# Designing a minibinder for ribosomal protein eL22

How does a helical protein grip a surface made largely of loops, where oily side chains lie beside acidic ones? Burying the oily groups is favorable, but taking water away from a charge is costly unless a partner replaces it. This site on the eukaryotic large ribosomal subunit protein eL22 poses that problem for a 63-residue minibinder. All structures here are models, and all effects on binding are estimates that no experiment has tested.

Target sequence: MAITKKDNKAAKKAPVKFTIDCSSPANDGIFDIDSFEKFLHDRVKVGGRTGNLADAVAIAKGASGSLTITVQPNTQFPKRYIKYLTKKFLKKHQLRDWIRVISSSKNAYELRYFNIADADNDAEDDE

Starting binder: SYEEELERIYEYLKRLIKRVGKRDAEKFKELLKIYLEARAAKSPREIARIIERLMREIREALQ

Predicted starting complex, target first:
Amino acid sequence: MAITKKDNKAAKKAPVKFTIDCSSPANDGIFDIDSFEKFLHDRVKVGGRTGNLADAVAIAKGASGSLTITVQPNTQFPKRYIKYLTKKFLKKHQLRDWIRVISSSKNAYELRYFNIADADNDAEDDE
Amino acid sequence: SYEEELERIYEYLKRLIKRVGKRDAEKFKELLKIYLEARAAKSPREIARIIERLMREIREALQ
């Protein structure tokens, strides 16, 4: 075998998993996680097209009122895109004034009720 | 009109969410759920019924 292996390391990337914890408002009966999952399936754009996620992005319900978004390597899917789509869903369902999308860790978001004491604490990495 | 009543209820809920406390938080969630049901209802009869229920719950909270 005389072929070059100089690009071999580029093929060892792992998928990225993002999590959205919706449990607090979902357990209260205010947030419909099934509708949210369907919304994401319909609205996520890969390669400029929506509604077709087949190989690049997988969206599934996790335990305890959460969603997991698994993104294959070399797919342009920044964490902020999740925040954007989640806010869009909240606005569509008239929840935007009551529920905030909070970054809970590097690859995770959490839905929390809006509180005046938490004002302006939503200013983390807002690209 | 129903829209005017829902707007007054919205303003009440905005003030309620600003108050921090376990009892106020649970009452807020109950009232918000009913409010959202009213906003999602499609028939005037259903909207009126939900608003009547919601106003009763709010009157209780003011006592």

In the starting model, binder helices 1 and 2 flank target Trp98, and helix 2 also meets target Asp28, Ile30, Gln94, Leu95 and Tyr113. Every mutation is in the binder. Each design is made from, and compared with, the reference: the best design so far, initially the starting binder.

## Design 1

What happens on mutating tyrosine 10 to phenylalanine in helix 1?

Result: Predicted affinity is far higher, and this design becomes the reference. Tyr10 touches target Asp97 and Trp98 and hydrogen-bonds to the former, whereas Phe10, lacking the hydroxyl, has no lasting target contact. Binder Lys18 and Tyr35 now meet target Trp98 as Leu13 leaves it, and binder Lys33 reaches target Ile30. The benefit may come from this resettling of the interface.

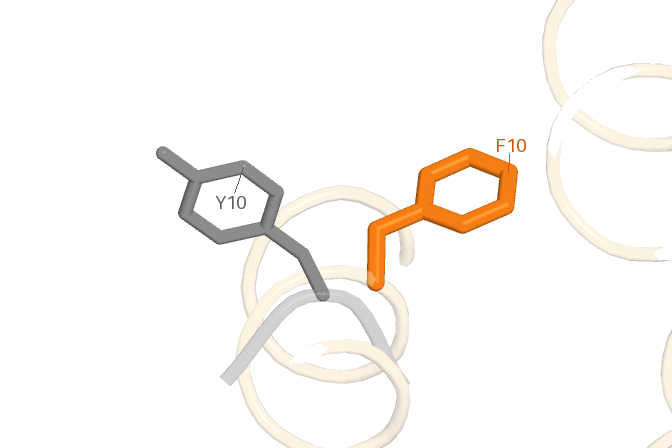
Tyrosine 10 to phenylalanine, with the old binder laid onto the new pose, the old side chain gray and the new orange; target residues, elsewhere blue, are too distant to appear. Dashes in these pictures mark polar contacts in a single prediction; the text counts only contacts that most of the models share.

## Design 2

How does isoleucine 17 to valine, in helix 1, fare?

Result: It ranks far lower. Ile17 rests against target Trp98, and with valine the binder cannot be placed reliably. Removing one carbon may leave a gap beside the ring.

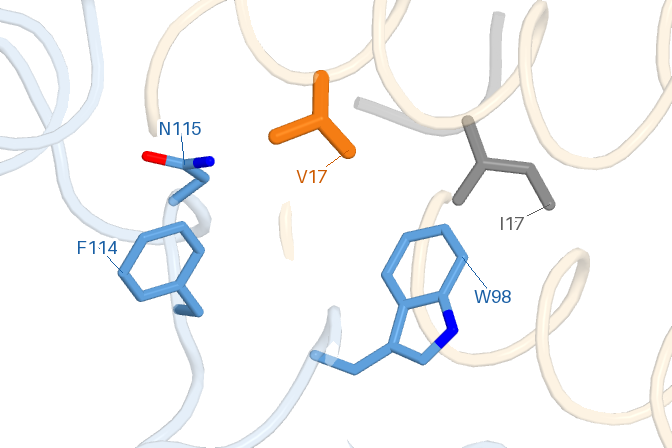
Isoleucine 17 to valine, overlaid on the reference pose, with target Trp98, Phe114 and Asn115.

## Design 3

What does arginine 39 to tyrosine do in helix 2?

Result: Predicted affinity is lower. Both side chains touch target Gln94, but only arginine hydrogen-bonds to it. A flexible hydrogen-bond donor probably suits this polar partner better than a rigid ring.

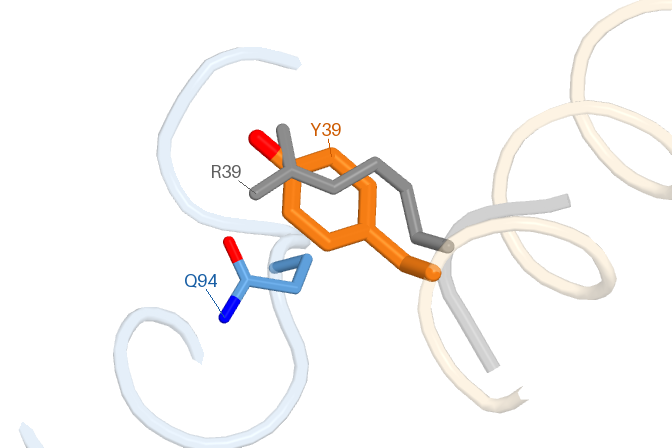
Arginine 39 to tyrosine beside target Gln94.

## Design 4

What follows from leucine 32 to methionine in helix 2?

Result: The design is expected to be a weaker binder. Methionine keeps leucine's contacts with target Ile30 and Trp98 and adds Tyr113. Binder Lys18 gains a hydrogen bond to the target's Asp97 backbone, but binder Phe28 loses target Ile116. Added contacts need not mean a better fit, and branched leucine may fill this space more neatly.

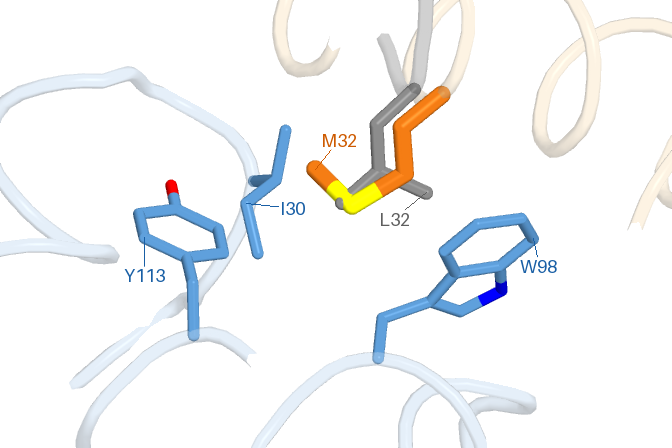
Leucine 32 to methionine among target Ile30, Trp98 and Tyr113.

## Design 5

What if lysine 22 to glycine in helix 1 accompanies lysine 29 to histidine and lysine 33 to histidine in helix 2?

Result: The combination ranks far lower, and its placement is uncertain. In the reference, Lys29 forms a salt bridge with target Asp28, Lys33 hydrogen-bonds to that residue's backbone, and Lys22 only grazes target Ala117. Shorter, mostly neutral histidines may serve the acidic patch poorly, although glycine could also loosen its helix.

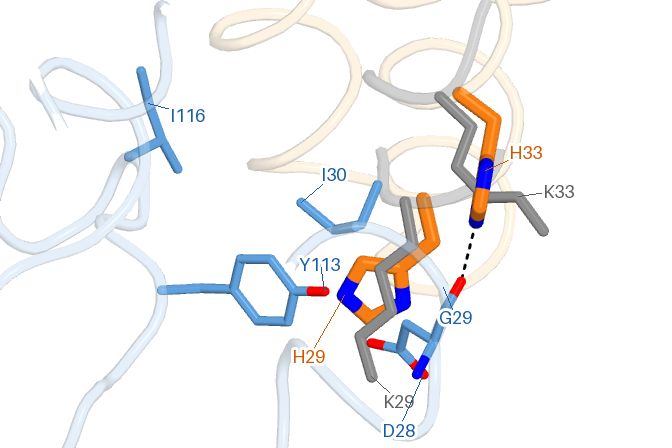
Lysines 29 and 33 to histidine, near target Asp28, Ile30 and Tyr113.

## Design 6

How does isoleucine 17 to phenylalanine compare with the reference?

Result: Predicted affinity is much lower. No dependable complex emerges to show what replaces isoleucine's contact with target Trp98. Since smaller valine also fares badly, this position seems to have a narrow size tolerance.

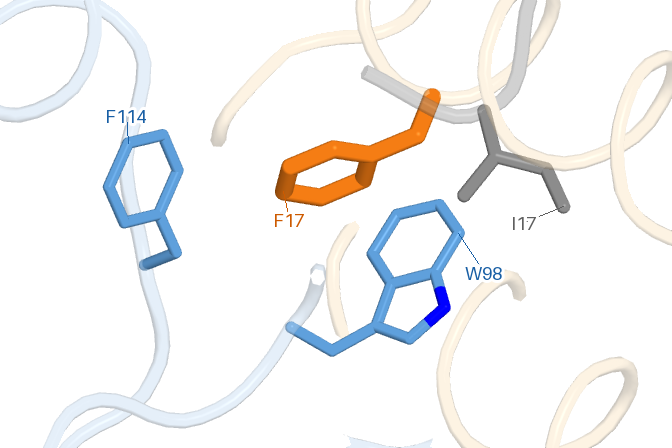
Isoleucine 17 to phenylalanine beside target Trp98 and Phe114.

## Design 7

What comes of phenylalanine 28 to tyrosine, lysine 33 to tyrosine and tyrosine 35 to isoleucine, all in helix 2?

Result: A much weaker binder is expected, with no well-defined docking. In the reference, Phe28 nestles among target Trp98, Tyr113 and Ile116, Tyr35 touches target Trp98, and Lys33 bonds to the target's Asp28 backbone. A buried hydroxyl, a lost ring or a broken hydrogen bond could each contribute.

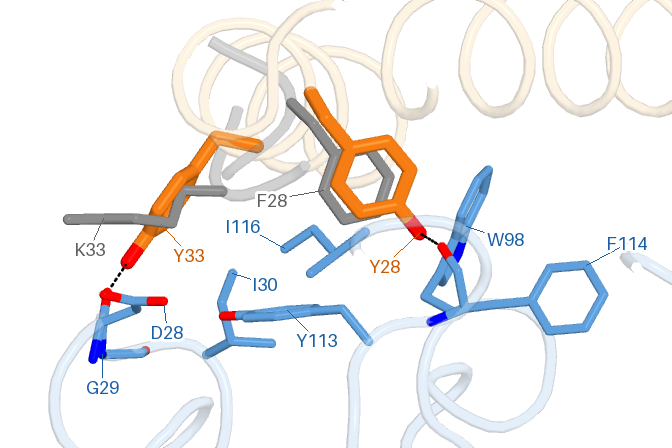
Phenylalanine 28 and lysine 33 to tyrosine, with target Asp28, Trp98, Tyr113 and Ile116.

## Design 8

What is the effect of pairing lysine 22 to phenylalanine with phenylalanine 28 to lysine?

Result: The pair ranks lower. Position 22 trades a glancing contact with target Ala117 for packing against Ile116. Binder Lys28 retains target Trp98 and hydrogen-bonds to the Phe114 backbone, but gives up Tyr113 and Ile116. Binder Tyr35 also leaves target Trp98. The gains apparently fail to repay the lost aromatic packing.

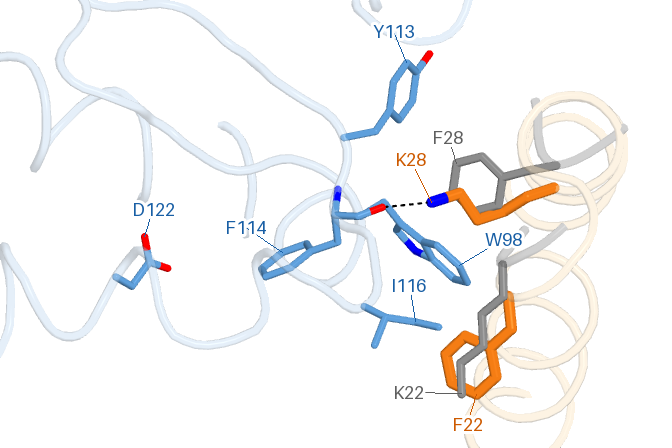
Phenylalanine 28 to lysine and lysine 22 to phenylalanine, with target Trp98, Tyr113, Phe114 and Ile116.

## Design 9

How do isoleucine 17 to tryptophan and leucine 32 to glycine fare together?

Result: Predicted affinity is far lower, and the binding geometry is unresolved. Both original residues touch target Trp98, and Leu32 also meets target Ile30. Bulk on one helix probably cannot fill a hole on the other, and glycine tends to destabilize helices.

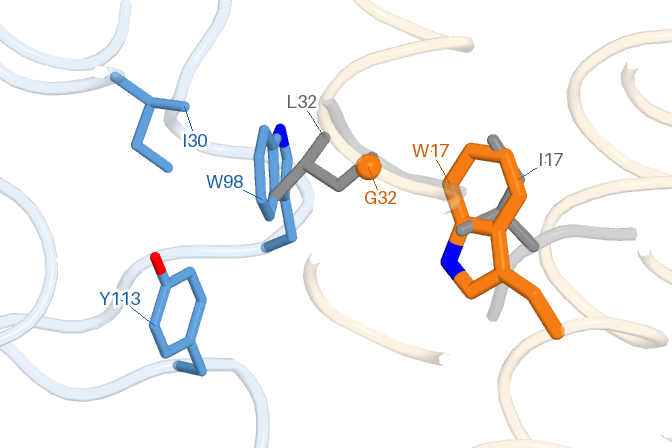
Leucine 32 to glycine and isoleucine 17 to tryptophan, with target Ile30, Trp98 and Tyr113.

## Design 10

What do tyrosine 12 to arginine and lysine 18 to histidine do in helix 1?

Result: This design ranks higher and becomes the reference. Like lysine, His18 touches target Trp98, but it also reaches Asn115 and hydrogen-bonds to the Asp97 backbone. Neither residue at position 12 engages the target consistently. The histidine contacts offer a plausible explanation, though the mutations are not tested separately.

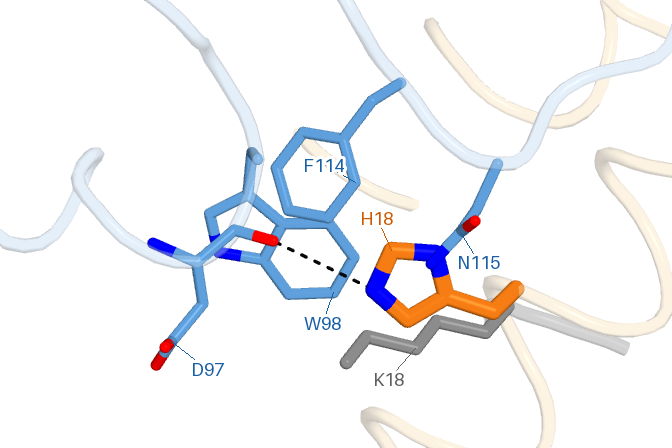
Lysine 18 to histidine beside target Asp97, Trp98 and Asn115.

## Design 11

What happens with histidine 18 to arginine plus leucine 32 to asparagine?

Result: The design is expected to be a far weaker binder and has no trustworthy pose. It replaces both the histidine bonded to the target's Asp97 backbone and the leucine against target Ile30 and Trp98. Polar asparagine seems ill suited to that oily surface, but either mutation could matter.

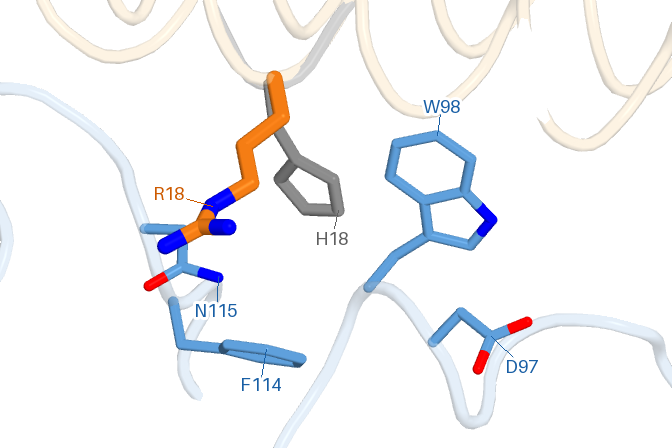
Histidine 18 to arginine, overlaid on the reference pose, with target Asp97, Trp98 and Asn115.

## Design 12

Where does a design with lysine 22 to leucine and alanine 25 to asparagine, near the turn between helices 1 and 2, rank?

Result: It ranks far lower. Lys22 skims target Asn115 and Ala117, while Leu22 settles against Ile116. Binder Asn25 loses alanine's faint contact with target Ile116, binder Phe28 leaves that residue too, and His18 loses its bond to target Asp97. The mutations may shift the target loop away from established partners.

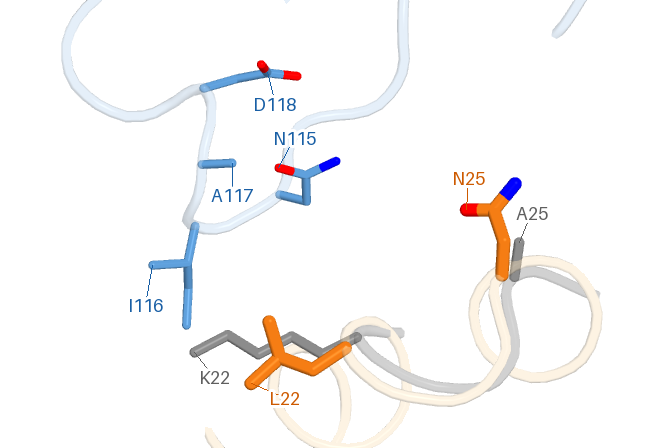
Lysine 22 to leucine and alanine 25 to asparagine, with target Asn115, Ile116 and Ala117.

## Design 13

What follows from alanine 25 to glutamine, phenylalanine 28 to arginine and tyrosine 35 to phenylalanine in helix 2?

Result: Predicted affinity is much lower, with no convincing bound arrangement. In the reference, Ala25 brushes target Ile116, Tyr35 meets target Trp98, and Phe28 touches both as well as Tyr113. Putting a charge into that hydrophobic cluster is a likely cost, though it is not isolated here.

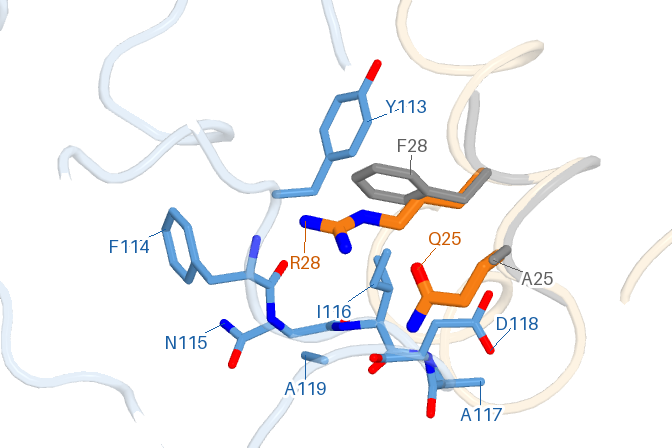
Phenylalanine 28 to arginine and alanine 25 to glutamine, overlaid on the reference pose, with target Tyr113, Phe114 and Ile116.

## Design 14

What if glycine 21 to alanine in helix 1 joins alanine 25 to proline in helix 2?

Result: A weaker binder is expected. Gly21's backbone hydrogen bond with target Ala117 disappears, as does Ala25's light touch on target Ile116. Binder His18, Phe28 and Lys29 lose interactions with target Asp97, Ile116 and Tyr113, respectively. Both mutations restrict the backbone and may reshape the turn.

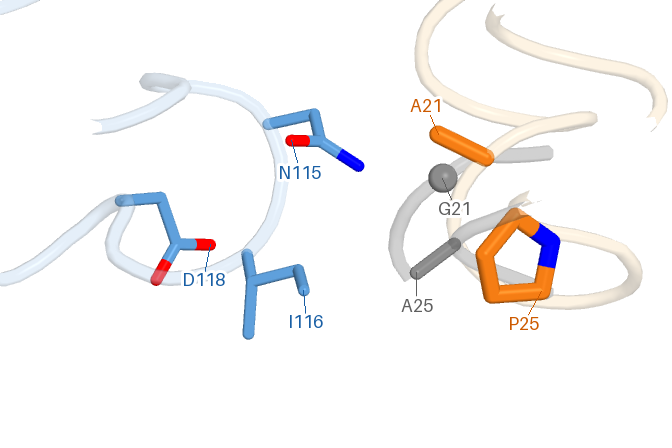
Glycine 21 to alanine and alanine 25 to proline, with target Asn115, Ile116 and Asp118.

## Design 15

How do lysine 33 to threonine and arginine 39 to serine fare in helix 2?

Result: They rank lower. Thr33 loses lysine's hydrogen bond to the target's Asp28 backbone and scarcely reaches target Ile30, which binder Leu36 now contacts. Position 39 only grazes target Gln94 in either model, so lost reach at position 33 is the more visible explanation, though unproven.

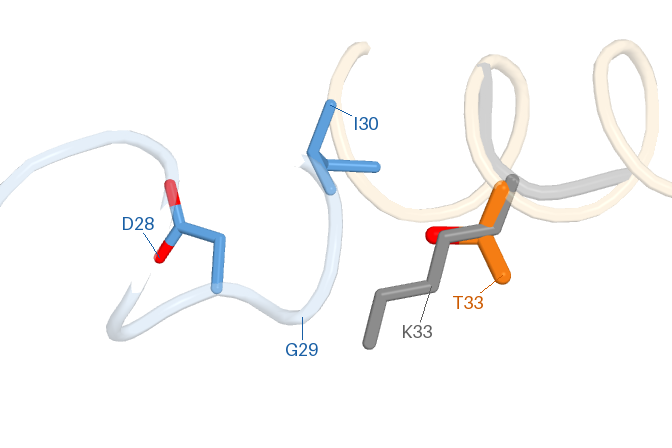
Lysine 33 to threonine beside target Asp28, Gly29 and Ile30.

## Design 16

What does leucine 36 to tryptophan do in helix 2?

Result: Predicted affinity is far lower. Leucine fits against target Gln94 and Leu95, whereas the tryptophan design cannot be positioned with confidence. The large ring probably crowds this loop.

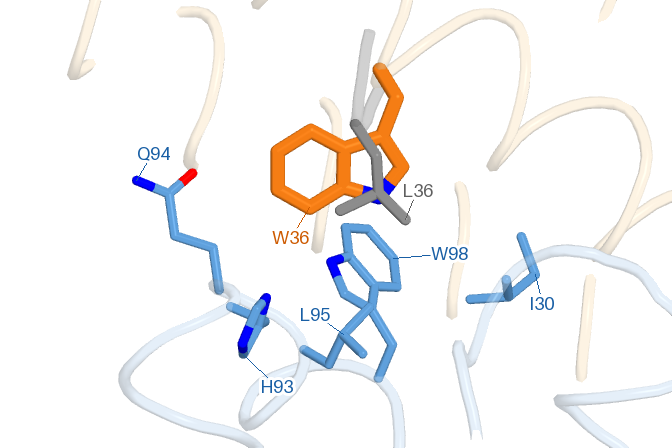
Leucine 36 to tryptophan, with target Ile30, Gln94, Leu95 and Trp98.

## Design 17

What comes of histidine 18 to arginine, glutamate 37 to alanine and glutamate 60 to arginine, in helices 1, 2 and 3 respectively?

Result: Predicted affinity is about unchanged, and the reference stays. Arg18 keeps target Trp98 but loses Asn115 and the Asp97 hydrogen bond. Perhaps in compensation, binder Leu36 gains target Ile30 and binder Arg39 hydrogen-bonds to target Gln94. Positions 37 and 60 have no persistent target contact before or after. Arginine's acceptance here points toward Asn32 as the problem in design 11.

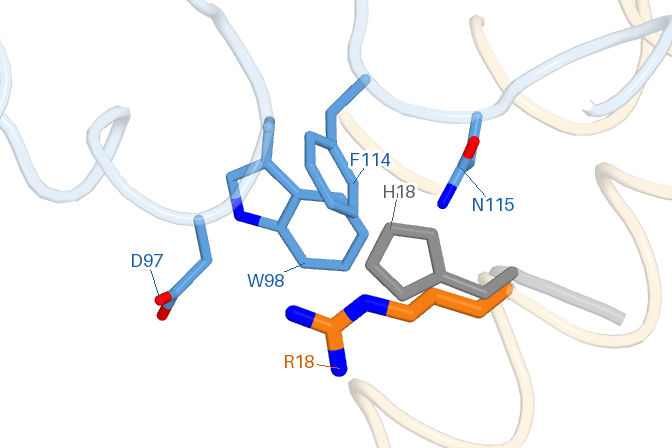
Histidine 18 to arginine beside target Asp97, Trp98 and Asn115.

## Design 18

What happens when isoleucine 17 to leucine accompanies histidine 18 to arginine and glutamate 60 to arginine?

Result: The design is expected to be a stronger binder and becomes the reference. Leu17 preserves isoleucine's contact with target Trp98, while Arg18 loses histidine's hydrogen bond and only skims target Asp97, Trp98 and Ile116. Binder Leu36 and Arg39 make the same gains as in design 17. That comparison suggests leucine helps, perhaps by offering isoleucine's volume in another shape, but the two designs also differ at position 37.

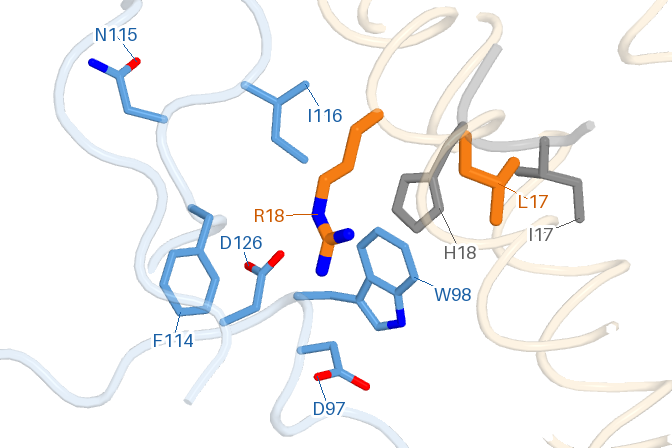
Histidine 18 to arginine and isoleucine 17 to leucine, with target Asp97, Trp98, Phe114 and Ile116.

## Design 19

How do arginine 18 to tryptophan and leucine 36 to valine fare together?

Result: They rank far lower. Trp18 replaces arginine's light contacts with packing against target Phe114 and Ile116. Val36 loses target Ile30 and Gln94 and hardly reaches Leu95. Binder Phe28 leaves target Tyr113, and binder Lys33 and Arg39 lose their hydrogen bonds to the target, suggesting that helix 2 sits less snugly.

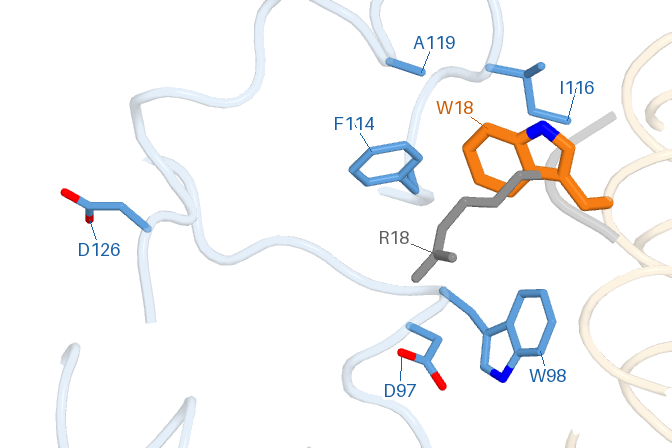
Arginine 18 to tryptophan, with target Trp98, Phe114 and Ile116.

## What the target asks of a binder

Design 18 is the best overall, ranking far higher than the start with a confidently modeled interface. It carries tyrosine 10 to phenylalanine, tyrosine 12 to arginine, isoleucine 17 to leucine, lysine 18 to arginine and glutamate 60 to arginine.

Final binder: SYEEELERIFERLKRLLRRVGKRDAEKFKELLKIYLEARAAKSPREIARIIERLMREIRRALQ

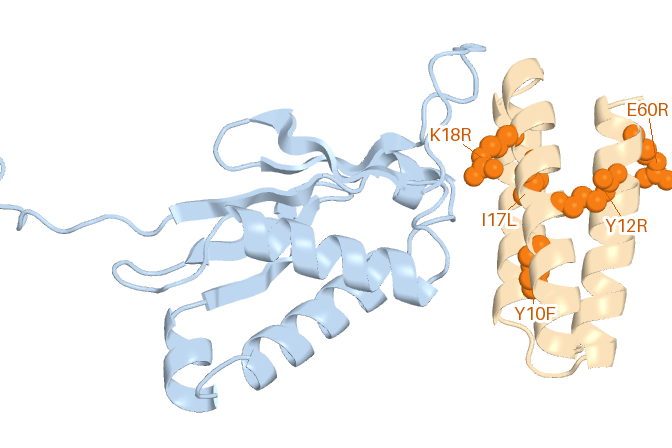
The final complex, with the target pale blue, the binder pale orange and side chains that differ from the start as orange spheres.

The predictions favor a close hydrophobic fit around target Trp98, built from binder Leu17, Phe28, Leu32 and Tyr35 and extended by binder Leu36 toward target Ile30 and Leu95. They also prefer phenylalanine to tyrosine at position 10, apparently for indirect reasons.

Around this core, they favor long, positively charged side chains. Binder Lys14 and Lys29 form salt bridges with target Asp97 and Asp28, while binder Lys33 and Arg39 hydrogen-bond to the target's Asp28 backbone and Gln94. Position 18 accepts histidine or arginine.

The models argue against resizing position 17, enlarging position 36, or placing methionine at 32 or tyrosine at 39. Less directly, combined mutations warn against polar or charged groups at 28 and 32, shorter replacements for Lys29 and Lys33, and remodeling the turn around binder Gly21 and Ala25.